User: What surface does this nanobody cover on its target, a tail fiber protein from Drexlerviridae?

Target: MRKLTRDEERFKSCLKKSKSKTIHLSTNGSQLFWYFKDVDQTGWHPETITDLIRDDLIQIRLMVGGGAGVAYYQGITWSK

Starting nanobody: QVQLVETGGGLVQAGGSLRLSCAASGNITSDHSMGWFRQAPGKQRELVAAIFRNGVILYADSVKGRFTISRDNTKGSVYLQMNSLKPEDTAVYYCAAFVLSRSGYSHVYWGRGTQVTVSS

Reply: It covers a helix and the neighbouring strands and loops. CDR2 lies against the target's helical Thr50, Ile53 and Arg54 and strand residues Trp34 and Tyr73. CDR3 pairs with the target's backbone at Ser30 and Leu32, and the framework meets target Val70. Numbering is sequential along each chain. All structures and outcomes here are computed predictions, not measurements.

User: What does Asn54Ser do in CDR2?

Reply: The candidate ranks worse. Asparagine hydrogen-bonds to target Thr50 and Asp51 and rests against Arg54. Serine may be too short to bridge them, though its pose is uncertain.

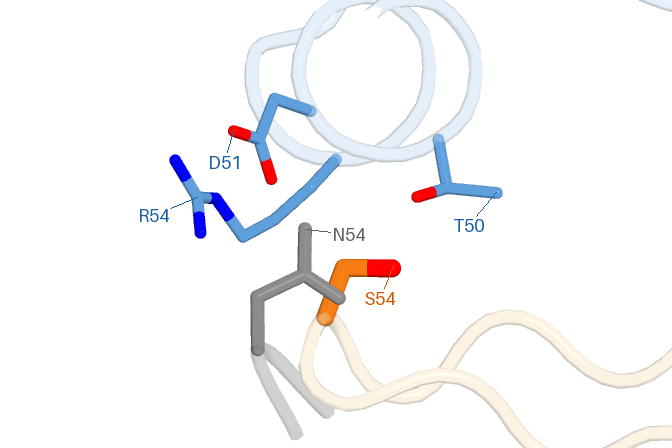
Asn54Ser, with the old side chain gray, the new one orange, and target Thr50, Asp51 and Arg54 blue. Dashes in these pictures mark polar contacts in a single prediction; the discussion ignores those that don't recur across predictions.

User: And Leu58Lys, in the same loop?

Reply: The modelled interaction gets much weaker. Leucine lies against target Trp34 and Tyr73, while the lysine variant cannot be placed reliably. Burying a charge on this aromatic patch is probably costly.

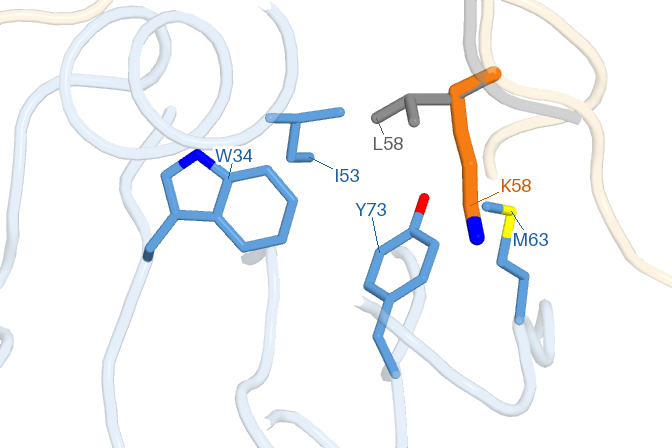
Leu58Lys laid onto the earlier design's pose, near target Trp34, Ile53, Met63 and Tyr73.

User: What about Val56Leu, also in CDR2?

Reply: It ranks far worse. Valine fits against Thr50, Ile53 and Arg54 on the target's helix. Leucine gives no dependable pose, perhaps because its extra length crowds the helix.

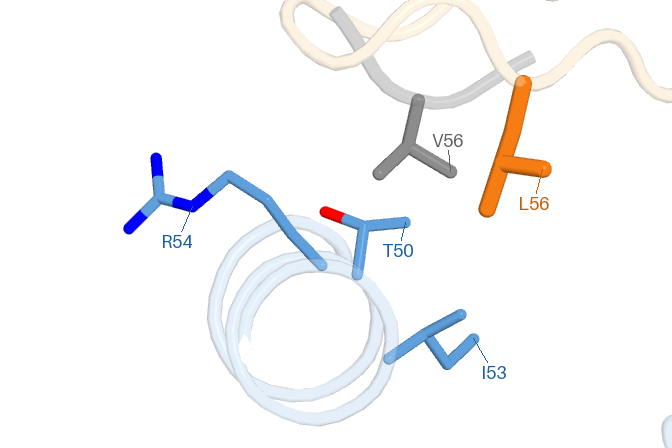
Val56Leu beside target Thr50, Ile53 and Arg54.

User: How does Asn54Lys fare?

Reply: This candidate ranks far worse, and its placement is unresolved. Lysine could in principle pair with target Asp51, but it likely sacrifices asparagine's short hydrogen bonds and brings positive charge near target Arg54.

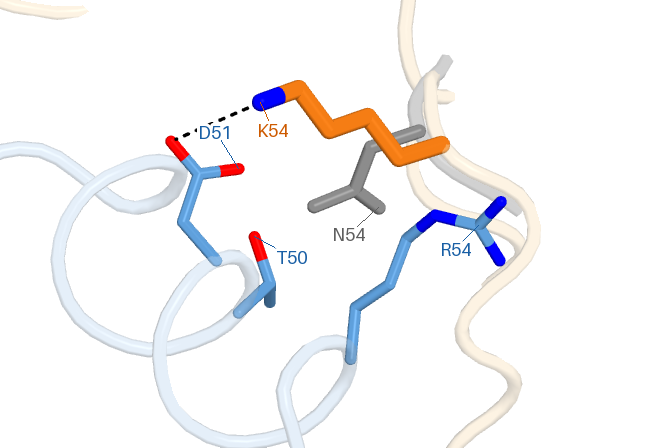
Asn54Lys with target Thr50, Asp51 and Arg54.

User: What happens with Tyr59Lys in CDR2?

Reply: The modelled interaction gets stronger, and this becomes the parent sequence. Both side chains only graze target Met63, so the contacts do not explain the gain.

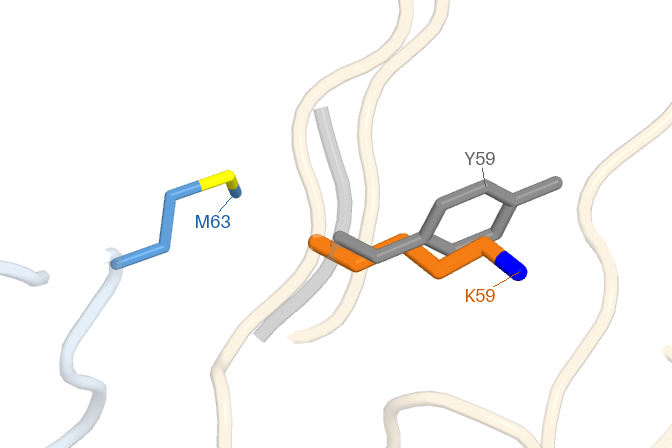
Tyr59Lys next to target Met63.

User: And Leu58Met, next door?

Reply: It ranks far worse than the new parent sequence. Methionine still meets target Trp34 and Tyr73, but binder Val56 loses contact with target Ile53. Leucine's branched shape may help seat the whole loop.

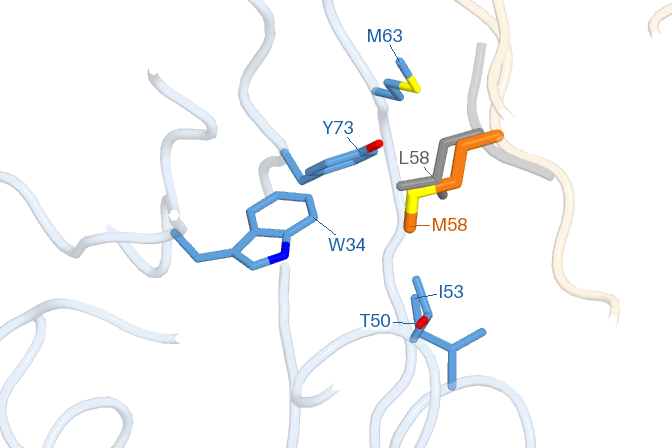
Leu58Met among target Trp34, Thr50, Ile53, Met63 and Tyr73.

User: What does Phe52Leu do in CDR2?

Reply: It makes the modelled interaction much weaker. The phenylalanine ring covers target Thr50, and with leucine no trustworthy pose emerges. Hydrophobicity alone seems insufficient without the broad, flat ring.

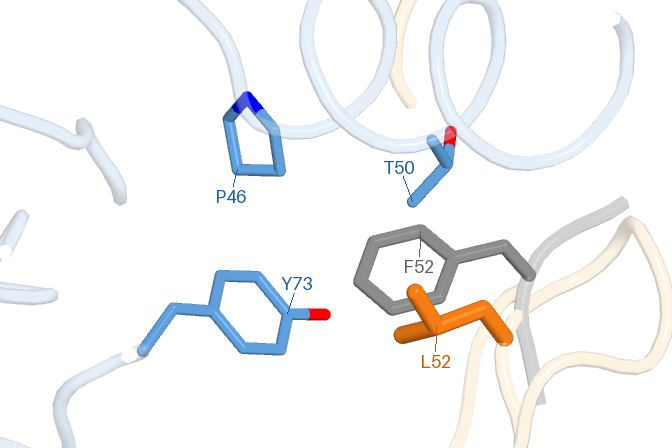
Phe52Leu near target Pro46, Thr50 and Tyr73.

User: How about Val108His in CDR3?

Reply: The candidate ranks far worse. Valine makes a backbone hydrogen bond with target Ser30 and nestles against Ser30, Gln31 and Leu32. Histidine leaves the pose uncertain; a larger, polar ring may disrupt this close pairing.

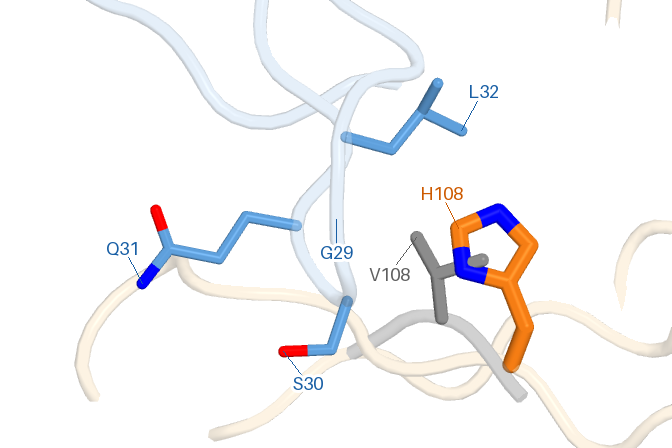
Val108His alongside target Gly29, Ser30, Gln31 and Leu32.

User: And Arg53Gly in CDR2?

Reply: The modelled interaction gets weaker. Arginine only brushes target Glu47 in the parent sequence, though they form a salt bridge in the starting design. Glycine makes no consistent contact, and may both remove a charge attraction and loosen the loop.

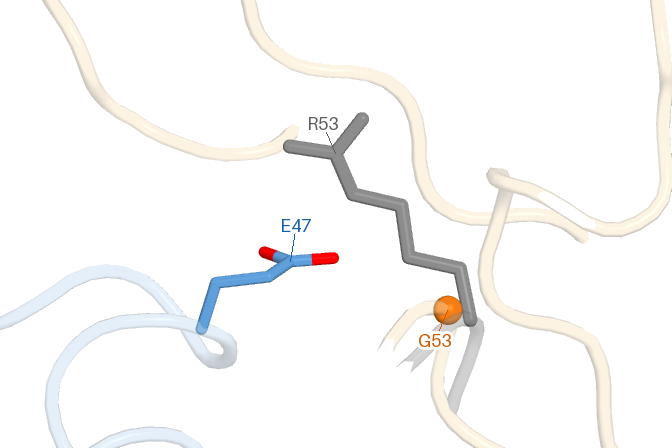
Arg53Gly with target Glu47.

User: What comes of Leu100Pro in CDR3?

Reply: It ranks better and joins Tyr59Lys in the parent sequence. Leucine and proline both lean on target His45, so the contacts offer no explanation. Proline might stiffen the loop in a suitable shape.

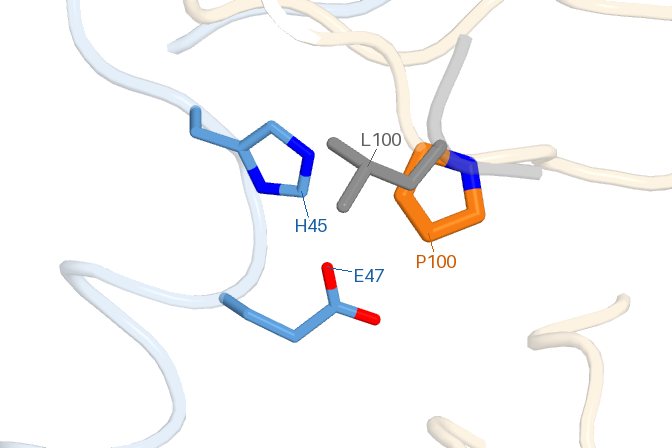
Leu100Pro near target His45 and Glu47.

User: What about Gly104Glu, further along CDR3?

Reply: The ranking is essentially unchanged, so glycine stays. The backbone hydrogen bond to target His45 persists. Glutamate adds a salt bridge with target Arg10 but approaches the negative target Asp7, and these effects may cancel.

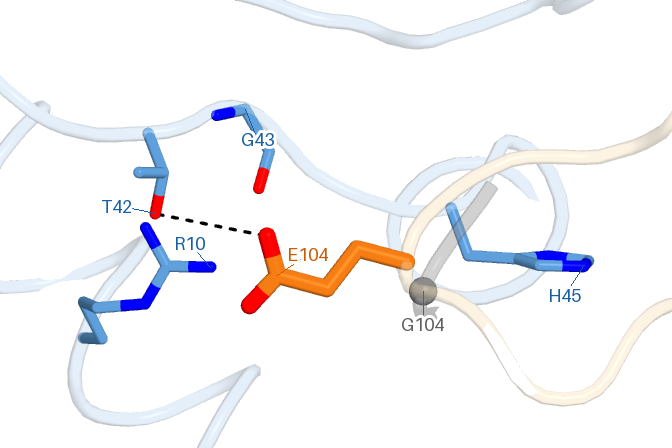
Gly104Glu with target Arg10, Thr42, Gly43 and His45.

User: And His107Asn in that loop?

Reply: It ranks about level and is not kept. Histidine skims target Ser30, and asparagine skims Ser30 and Gln31, suggesting that neither side chain contributes much.

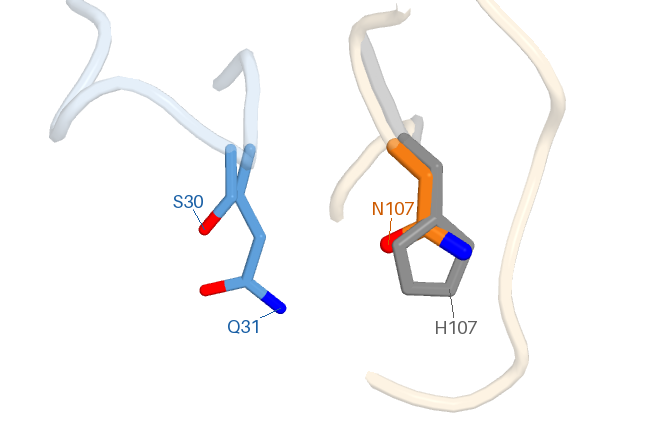
His107Asn beside target Ser30 and Gln31.

User: How does Ser33Thr fare in CDR1?

Reply: The modelled interaction weakens. Threonine keeps serine's hydrogen bond to target Glu47, and binder Phe37 gains contact with target Thr27. However, binder Arg53 loses its salt bridge to Glu47, and binder Val108 comes away from target Leu32. The added methyl may shift how the loops sit.

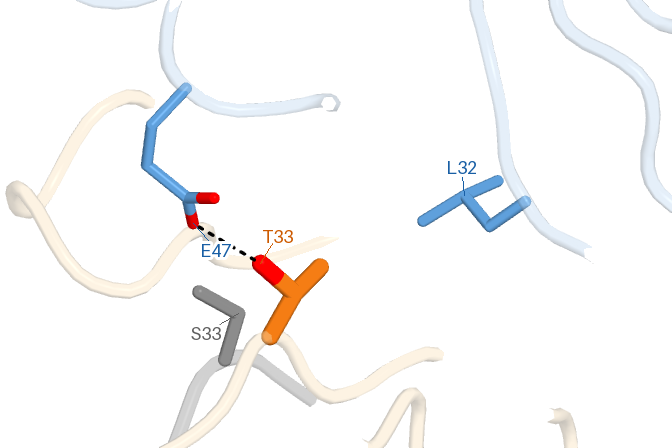
Ser33Thr near target Leu32 and Glu47.

User: What does Ser106Thr do in CDR3?

Reply: The modelled interaction holds about steady, and the parent sequence stands. Both residues pair with the backbone of target Leu32 and touch Pro46. Binder Asp61 gains a salt bridge to target Arg61, perhaps offset by binder Ser33 and Tyr105 losing their links to target Glu47 and Phe33, respectively.

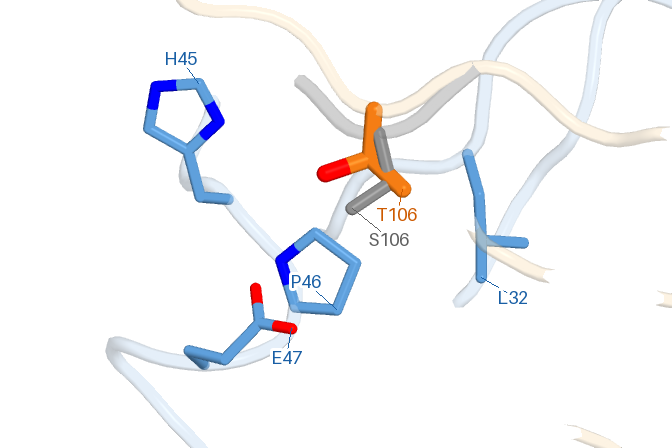
Ser106Thr with target Leu32, His45, Pro46 and Glu47.

User: And Ser106Tyr?

Reply: This candidate ranks better and becomes the parent sequence. Tyrosine keeps the backbone bond and extends the packing from target Pro46 to Leu32 and Glu47. Filling this space between strand and helix apparently outweighs the lost hydrogen bonds from binder Ser33 to target Glu47 and from binder Asn54 to the side chain of target Thr50.

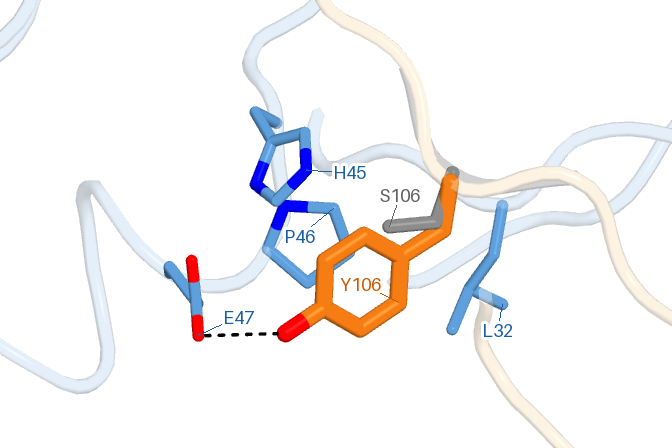
Ser106Tyr among target Leu32, His45, Pro46 and Glu47.

User: What about Tyr106His from there?

Reply: The modelled interaction gets weaker. Histidine retains the contacts with target Leu32 and Pro46, but hydrogen-bonds to Glu47 instead of lying against it. Binder Arg53 also stops packing against that glutamate. New contacts elsewhere, including binder Tyr105 with target Trp44, seem not to compensate.

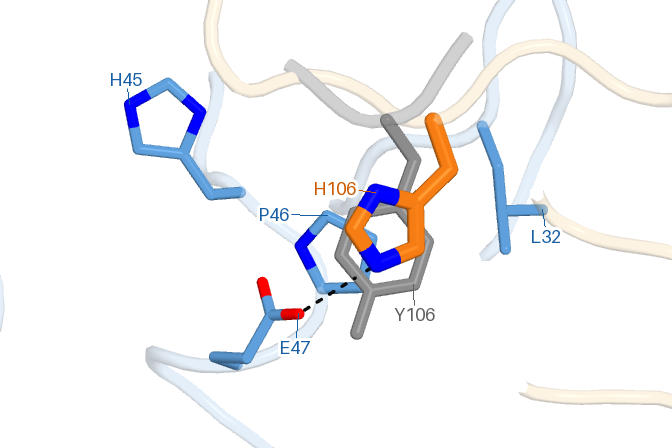
Tyr106His beside target Leu32, His45, Pro46 and Glu47.

User: How does Phe52Val do in CDR2?

Reply: It ranks far worse, with no reliable placement. Like leucine, valine probably cannot replace the ring's broad contact with target Thr50.

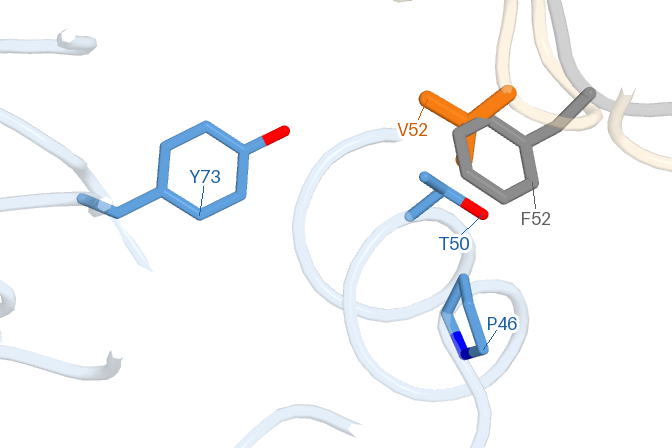
Phe52Val with target Pro46, Thr50 and Tyr73.

User: And Tyr106Leu in CDR3?

Reply: The candidate ranks worse. Leucine keeps the backbone bond and touches target His45 and Pro46, but gives up tyrosine's packing against Leu32 and Glu47. Binder Arg53 again loses its packing with Glu47. Tyrosine's reach seems to matter.

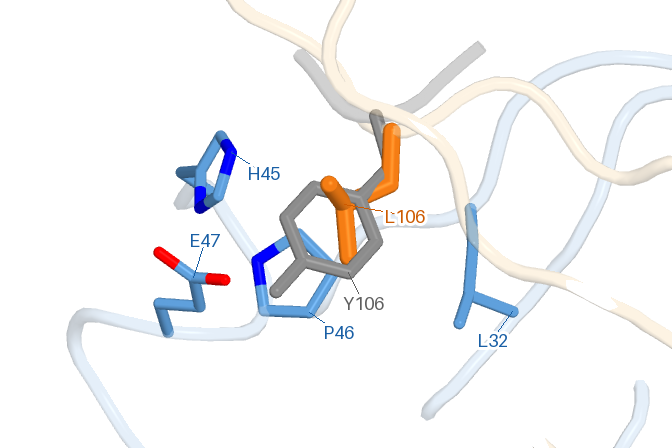
Tyr106Leu near target Leu32, His45, Pro46 and Glu47.

User: Which design ranks best overall?

Reply: Tyr59Lys + Leu100Pro + Ser106Tyr, which ranks far better than the start and has a confidently predicted interface.

Final nanobody: QVQLVETGGGLVQAGGSLRLSCAASGNITSDHSMGWFRQAPGKQRELVAAIFRNGVILKADSVKGRFTISRDNTKGSVYLQMNSLKPEDTAVYYCAAFVPSRSGYYHVYWGRGTQVTVSS

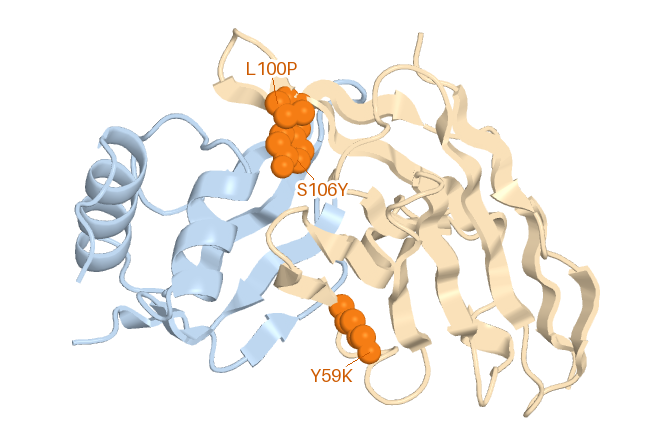
The whole final complex, with the target pale blue, the binder pale orange and the side chains that differ from the start as orange spheres.

User: What does this target want from a binder?

Reply: The predictions favor a closely fitted CDR2. That means binder Phe52's aromatic ring on target Thr50, compact Val56 against the helix, and branched Leu58 on target Trp34. Binder Asn54 supplies a neutral amide for target Asp51 and the Thr50 backbone, while binder Arg53 offers positive charge to target Glu47.

In CDR3, they favor proline at 100, a large aromatic tyrosine at 106 and a small, nonpolar valine at 108, the latter two pairing with the target's backbone at Leu32 and Ser30. Framework Phe37 and Leu47 cover target Val70 and Ala71, and binder Trp110 meets target Thr27, though no edit probes these. Lysine is favored at binder position 59 for unclear reasons, and positions 104 and 107 each tolerate the one edit tried.

The predictions disfavor shrinking binder residues 52, 53 or 54, placing lysine at 54 or 58, and enlarging 33, 56 or 108. Even conservative hydrophobic swaps at 56 and 58 make the modelled interaction much weaker, so shape appears to matter there as much as chemistry.